Researcher: How does a small protein grip a helical surface where hydrophobic side chains lie among polar groups and charges of both signs? That is the problem at this site on olivetolic acid cyclase from Cannabis sativa, and we have a ranked series of variants of a 93-residue minibinder to consider.

The target sequence is: MAVKHLIVLKFKDEITEAQKEEFFKTYVNLVNIIPAMKDVYWGKDVTQKNKEEGYTHIVEVTFESVETIQDYIIHPAHVGFGDVYRSFWEKLLIFDYTPRK

The starting binder is: SLSPEEEEIQAEEIKKQIIKELKKYDKEFQKGKVPKNMFLVYAKSGINVAINNRRARQLFKEIFKEVAKNLSPKARKILEKLVEEVIKKYGLN

Predicted structure:
């Protein structure tokens, strides 16, 4: 069954809006390189119900299974993305789940 | 395990694929459609593939000398800087 990979993130204070846009453009493009990645979406928090936590953005990726998430984690392009961009974020929350009704 | 001949073929295939992919992104980079950091991600991806293959790692300098020849001057400079850093990090000669 499909697995949703959620990344909730807070950027470091010095990261500009232009840099955030670049970050997401680059991340979304990984779909063209990493076969395991399906359907990538991202957005800003619009209700800010937990603003004291500081998280501002979310990414959602669909995978066919937990095993294909491992394929993505070790993929050279994902590793390369981390090398370039890990200095952009202050913290991440990652949550993987199988959607249920 | 692979024979020496199979390892050599595999390393050549890795080199060819890196050239193919980086030429594609270099074309978009030259058009201003791909920012520098996105090109950097693709360059690091190719480097990571080569480092994680036994024979390509042995031929690392030779492979990336040829990859660089296939790139525009701006992209070549970016790649050469990354390759220099990797050579130092892994103690490659």
């Amino acid at each position: 069954m499909a697995v949703k990979h959620l990344i909730v993130l807070k950027f470091k204070d010095e990261i500009t809006e232009a840099q955030k846009e670049e970050f997401f453009k680059t991340y979304v493009n990984l779909v063209n390189i990493i076969p395991a990645m399906k359907d990538v979406y991202w957005g800003k928090d619009v209700t800010q119900k937990n603003k004291e936590e500081g998280y501002t953005h979310i990414v959602e990726v669909t995978f066919e299974s937990v095993e294909t998430i491992q394929d993505y984690i070790i993929h050279p392009a994902h590793v390369g993305f981390g090398d370039v961009y890990r200095s952009f974020w202050e913290k991440l929350l990652i949550f993987d789940y199988t959607p249920r009704k | 395990s692979l024979s020496p001949e199979e390892e050599e073929i595999q390393a050549e295939e890795i080199k060819k694929q890196i050239i193919k992919e980086l030429k594609k992104y270099d074309k978009e980079f030259q058009k201003g459609k791909v920012p520098k950091n996105m090109f950097l991600v693709y360059a690091k991806s190719g480097i990571n593939v080569a480092i994680n293959n036994r024979r390509a790692r042995q031929l690392f300098k030779e492979i990336f000398k040829e990859v660089a020849k296939n790139l525009s001057p701006k992209a070549r400079k970016i790649l050469e800087k990354l390759v220099e850093e990797v050579i130092k990090k892994y103690g490659l000669n």

Modeller: All the structures and binding effects here are inferred by computation, not observed. The binder lays its second helix and the preceding loop across two stretches of the target, one running from E22 to I33 and the other from P76 to Y85. Each candidate adds a mutation to the working design, meaning the best so far, and is compared with it.

Researcher: What does N48Y do, in the binder's second helix?

Modeller: Predicted affinity rises slightly. Asparagine rests on the target's P76 and hydrogen-bonds to its backbone. Tyrosine instead lies across the target's V79, G80 and D83 and hydrogen-bonds to D83, so it probably gains by covering more surface while keeping a polar anchor. Y48 joins the working design.

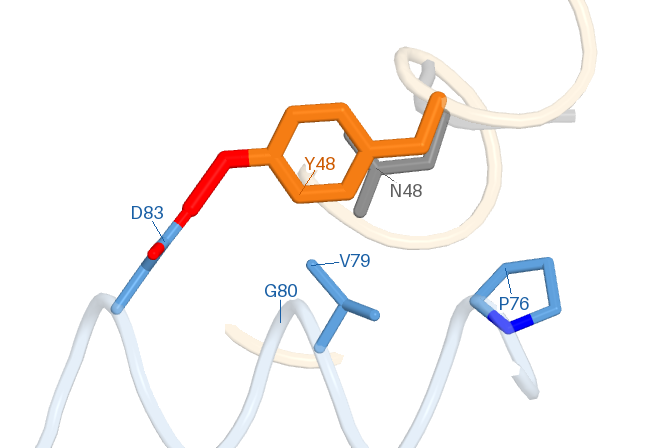
N48Y, with the old side chain in gray, the new one in orange and the target's P76, V79, G80 and D83 in blue. Only one of the repeated predictions is pictured each time, with dashes for its possible hydrogen bonds; only those that persist from model to model count as bonds in the text.

Researcher: And S45D, one turn earlier?

Modeller: Predicted binding is far weaker. Serine sits against the target's P76 and A77 and hydrogen-bonds to the A77 backbone. With aspartate there is no reliable model of the complex. Burying a charge there may be costly, and serine stays.

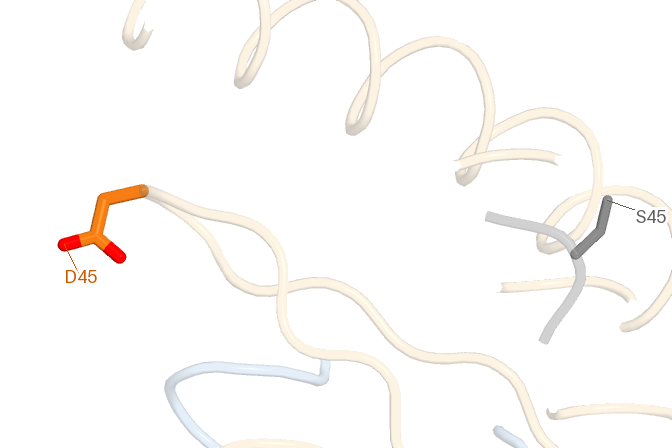
S45D, with the old binder laid onto the new pose.

Researcher: What about S45W at the same position?

Modeller: Predicted affinity is about the same. Tryptophan loses the hydrogen bond but still touches the target's P76 and A77 and reaches its I33. Elsewhere, the binder's Y25 and Y42 gain hydrogen bonds to the target's N29, while binder K44 leaves target V84. The gains and losses may cancel, and the working design keeps serine.

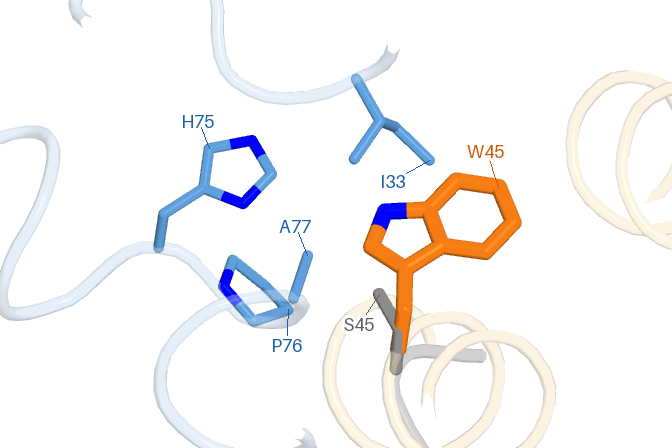
S45W beside the target's I33, H75, P76 and A77.

Researcher: How does the neighbouring mutation K44M fare?

Modeller: Predicted binding hardly changes, so lysine remains. In the working design it lies along the target's G80, D83 and V84, whereas methionine touches only G80. The binder's L40 picks up target V84, which may compensate, although binder K33 loses its backbone hydrogen bond to target K25 and binder V41 comes off G80.

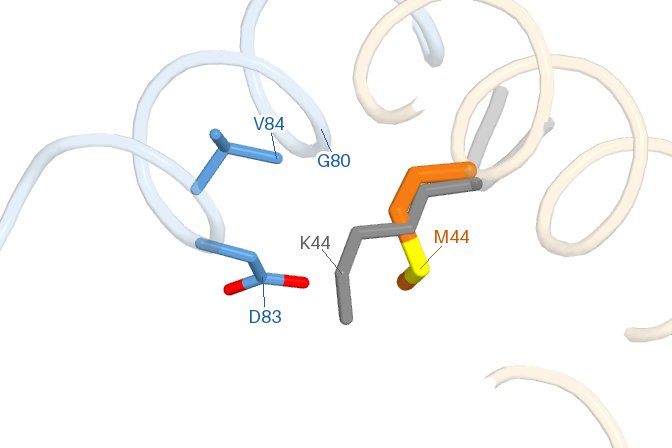
K44M with the target's G80, D83 and V84.

Researcher: What happens with S45Q?

Modeller: This candidate is a far poorer predicted binder and is set aside. It has no dependable bound arrangement, so I can't say what replaces serine's contacts with the target's P76 and A77. Glutamine is neutral, so charge cannot be the whole difficulty here, and tryptophan is tolerated, so neither can size. Perhaps a longer polar group finds no partner.

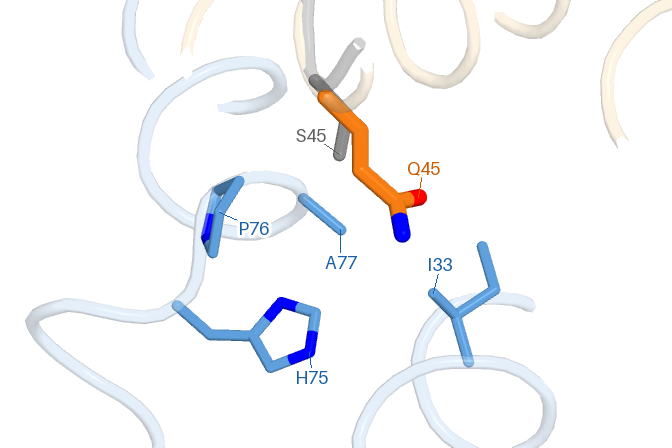
S45Q near the target's I33, H75, P76 and A77.

Researcher: And Y48M?

Modeller: Predicted affinity falls sharply, and tyrosine stays. Methionine has neither the flat ring that covers the target's V79 and G80 nor the hydroxyl that bonds to its D83. Asparagine and tyrosine both make a hydrogen bond from this position, which may matter, but the methionine complex is too uncertain to confirm it.

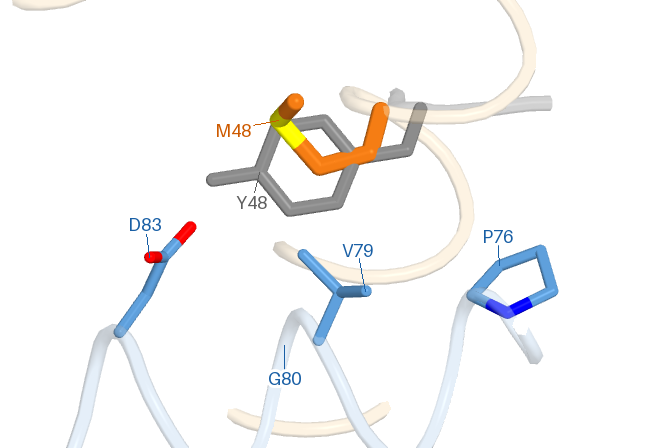
Y48M with the target's P76, V79, G80 and D83.

Researcher: Near the start of that helix, what does M38H do?

Modeller: It leaves predicted affinity roughly level. Methionine rests against the target's T26 and N29, and histidine keeps those contacts while hydrogen-bonding to both. Other contacts shift too: binder Y25 gains a bond to target N29, for instance, while binder Y48 loses its bond to target D83. The new hydrogen bonds bring no clear net benefit, and the mutation is not kept.

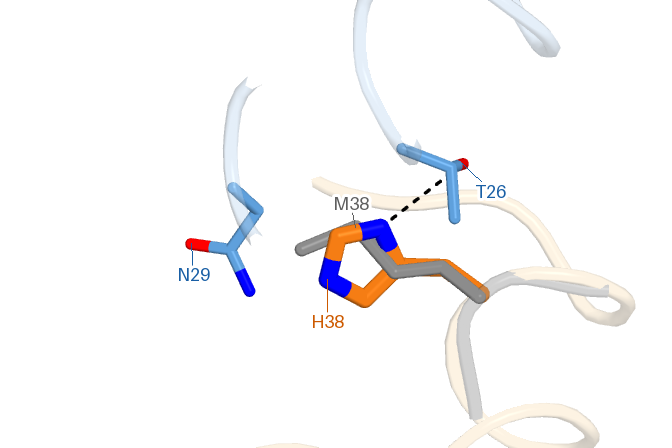
M38H beside the target's T26 and N29.

Researcher: What about M38Y?

Modeller: Predicted binding is weaker, so methionine remains. Tyrosine's larger ring may fit poorly against the target's T26 and N29, but this candidate cannot be placed firmly enough for its contacts to give a reason.

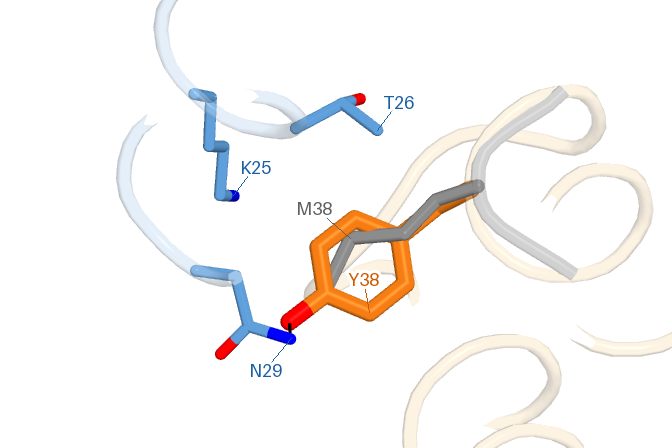
M38Y near the target's K25, T26 and N29.

Researcher: And M38E?

Modeller: That gives a better predicted binder. Glutamate keeps the contact with the target's T26, hydrogen-bonds to its N29 and forms a salt bridge with its K25. The binder's Y42 gives up its own bond to N29. The charge pair, which neither methionine nor histidine makes, is the likely gain. E38 enters the working design alongside Y48.

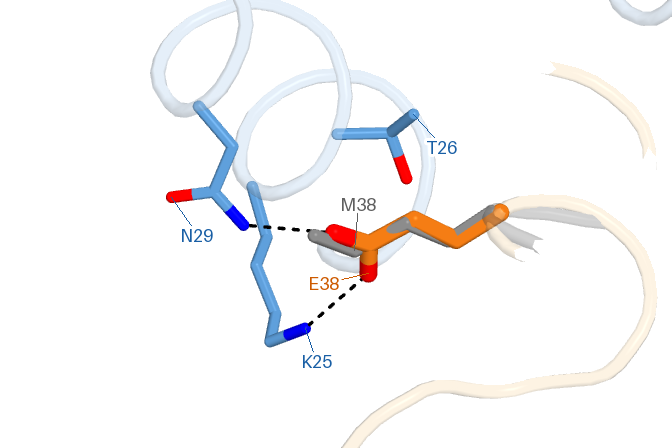
M38E with the target's K25, T26 and N29.

Researcher: How does K44L compare with that design?

Modeller: Predicted affinity rises greatly, and L44 is carried forward. Leucine touches only the target's G80, giving up lysine's contacts with D83 and V84, while binder Y48 now also reaches target P76. Leucine suits a helix and is less flexible than lysine or methionine, which might steady this region. But methionine makes the same contact without benefit, in a design lacking E38, so the contacts don't explain the size of the gain.

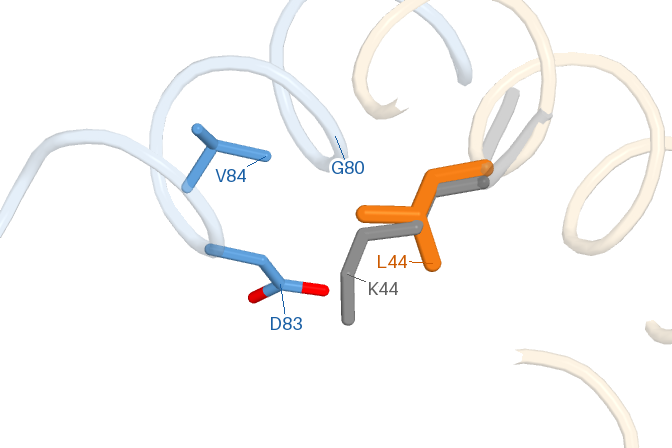
K44L beside the target's G80, D83 and V84.

Researcher: With E38 and L44 in place, what does S45D do?

Modeller: Once more, predicted binding is far weaker, and serine stays. No trustworthy complex emerges. The repeat suggests a local problem, plausibly the cost of stripping water from a carboxylate beside the target's nonpolar P76 and A77.

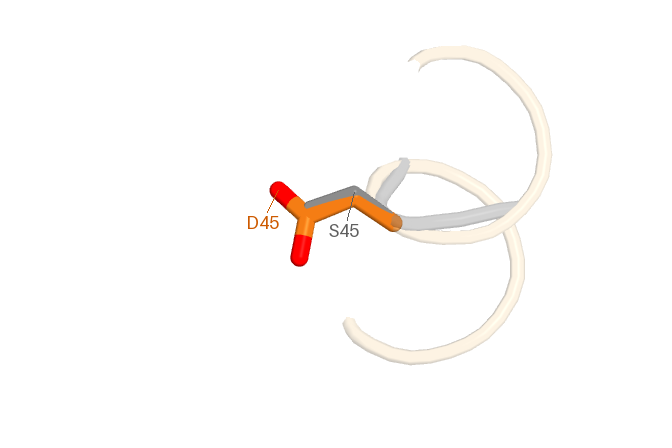
S45D in this background, with the old binder superimposed on the new pose.

Researcher: What about K33Y, in the binder's loop?

Modeller: Predicted affinity falls steeply, so lysine is retained. Its backbone hydrogen-bonds to the target's K25, whereas tyrosine makes no lasting target contact. Binder P35 also leaves target E22, binder E38 loses its bond to target N29, and binder Y48 comes off target P76. New contacts, such as binder N37 against E22, apparently don't make up for this. The side chain may influence how the loop sits, even though the bond comes from the backbone.

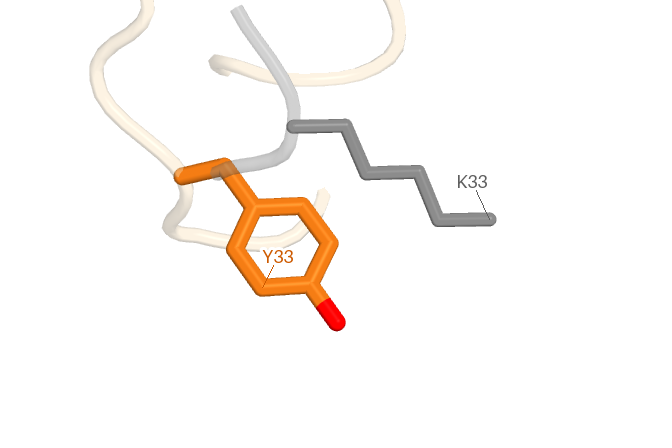
K33Y, with the old binder overlaid on the new pose.

Researcher: Back in the second helix, how does S45Y fare?

Modeller: It is about as good a predicted binder as the working design, which keeps serine. Tyrosine trades the bond to the target's A77 backbone for contact with its I33, H75, P76 and A77, and binder V41 loses touch with target G80. As with tryptophan, a broad aromatic face seems to repay the lost bond and no more.

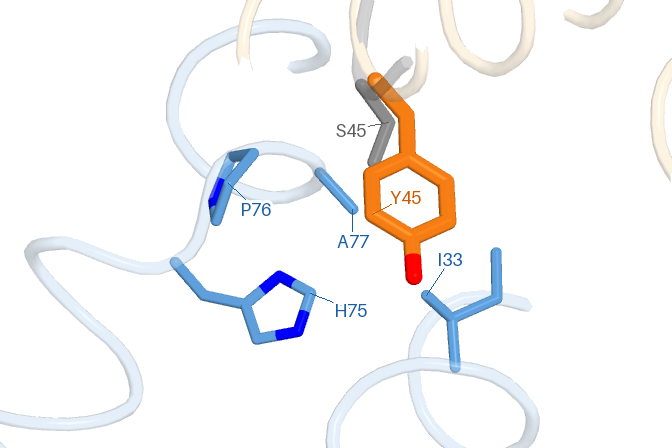
S45Y with the target's I33, H75, P76 and A77.

Researcher: And Y42F, a turn earlier?

Modeller: Predicted binding is much weaker, and tyrosine stays. Both rings lie against the target's I33, so the contacts don't explain it. The missing hydroxyl might serve the binder's own structure or its interaction with water. Y42 bonds to the target's N29 in the starting design, but that bond is already absent from the working design.

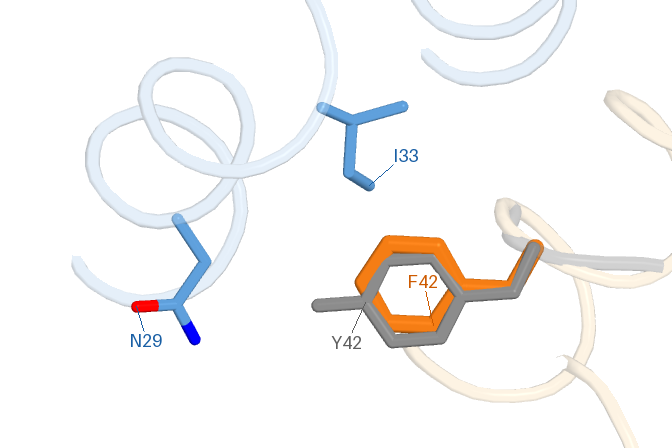
Y42F beside the target's N29 and I33.

Researcher: What does K33D do in the loop?

Modeller: It makes a poorer predicted binder and is dropped. The backbone hydrogen bond to the target's K25 survives, which may be why the loss is milder than with tyrosine. Elsewhere, the binder's K89 comes close to the target's R86. Repulsion between those positive charges could contribute, though the link to the mutation is indirect.

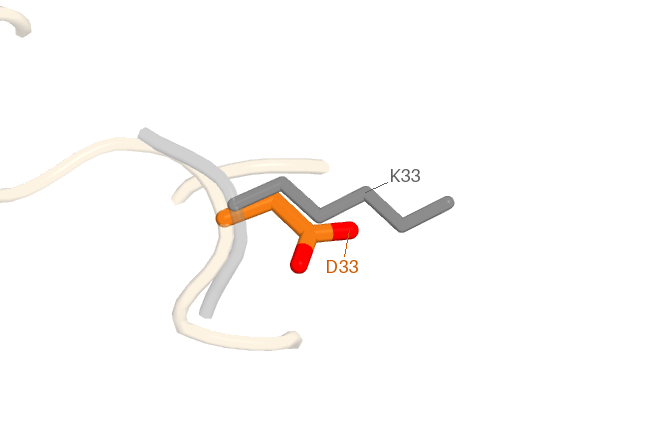
A close-up of K33D in the binder.

Researcher: What about E38Q?

Modeller: Predicted affinity falls, so glutamate stays. Glutamine touches and hydrogen-bonds to the target's T26, but loses the salt bridge with its K25 and the bond to its N29. Binder S45 and Y48 also lose packing against target P76 and D83, respectively. Since glutamine has nearly glutamate's shape, this supports the inference that the charge matters.

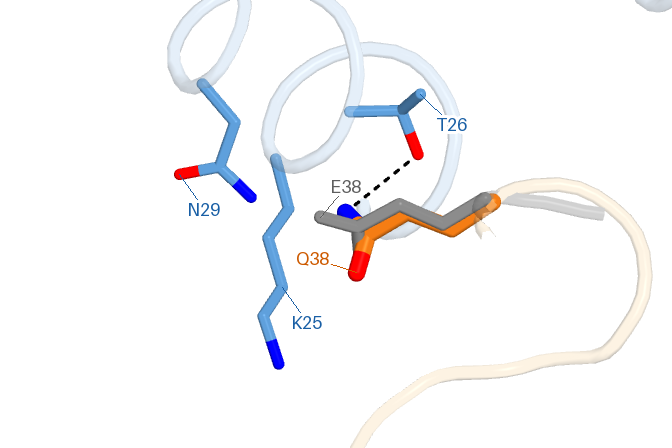
E38Q with the target's K25, T26 and N29.

Researcher: In the binder's fourth helix, what does V86K do?

Modeller: Predicted binding is stronger. Valine has no persistent contact with the target, but the longer lysine forms a salt bridge with the target's D83. That probably outweighs binder S45 losing contact with target P76. K86 joins the working design.

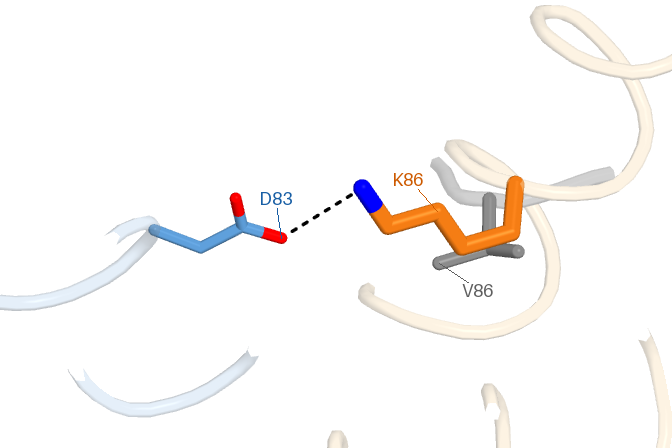
V86K beside the target's D83.

Researcher: And S45L?

Modeller: This candidate is a poorer predicted binder, so serine remains. Leucine touches the target's I33, P76 and A77 but lacks the bond to the A77 backbone. Binder K33 also loses its bond to target K25, and binder V41 leaves target G80. A branched side chain seems to compensate less well here than a flat ring.

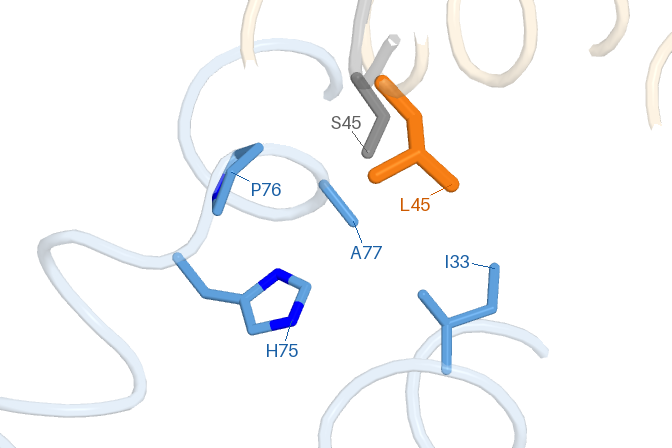
S45L near the target's I33, H75, P76 and A77.

Researcher: What about G46L, next along the helix?

Modeller: Predicted affinity is essentially unchanged, and glycine is kept. Neither residue makes a consistent target contact, so the added bulk appears to offer no new grip. Binder P35 and L44 lose contact with target E22 and G80, respectively, at no evident cost.

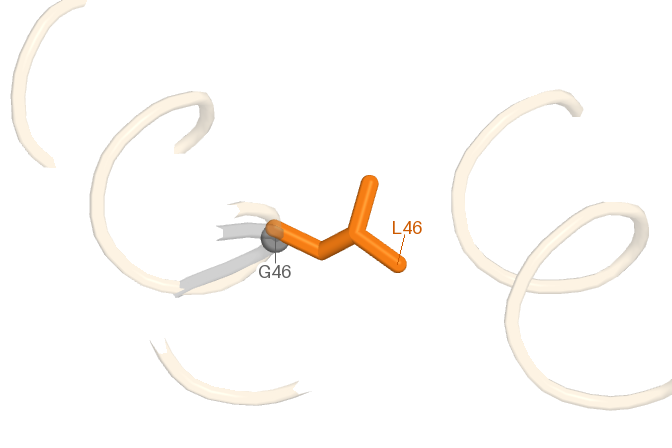
A close-up of G46L in the binder.

Researcher: Which candidate is best overall?

Modeller: The one carrying M38E, K44L, N48Y and V86K. It is a far better predicted binder than the start, and its interface is modelled with confidence.

Its sequence is: SLSPEEEEIQAEEIKKQIIKELKKYDKEFQKGKVPKNEFLVYALSGIYVAINNRRARQLFKEIFKEVAKNLSPKARKILEKLVEEKIKKYGLN

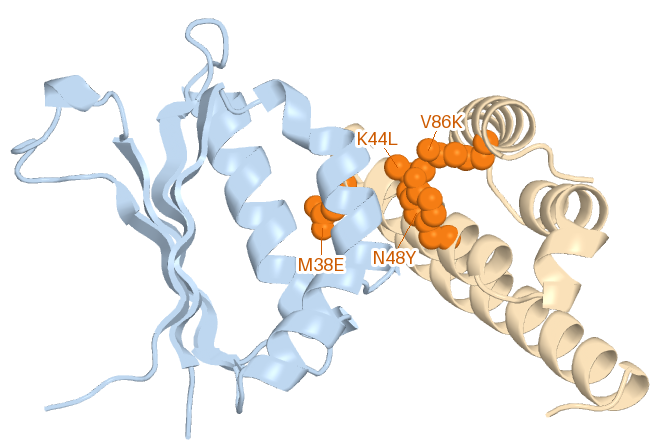
The whole final complex, with the target in pale blue, the binder in pale orange and the side chains that differ from the start as orange spheres.

Researcher: So what does this target want from a binder?

Modeller: The predictions favor a helix with a hydrophobic middle and matched charges around it. At the centre, binder V41 touches the target's T26, G80, F81, V84 and Y85. Binder P35 and N37 engage target E22, and binder V49 rests on target P76, though none of these binder positions is varied here. Among those that are, the predictions prefer leucine at 44 against target G80, tyrosine at 48 bonding to target D83, and tyrosine at 42 against target I33. They also favor glutamate at binder position 38, facing target K25, and lysine at binder position 86, facing target D83.

At binder position 45, a small serine bonding to the target's backbone is enough. Tryptophan and tyrosine are tolerated there, but aspartate, glutamine and leucine weaken predicted binding. Elsewhere in the binder, the predictions argue against tyrosine or aspartate in place of the loop's K33, tyrosine or glutamine at 38, phenylalanine at 42 and methionine at 48.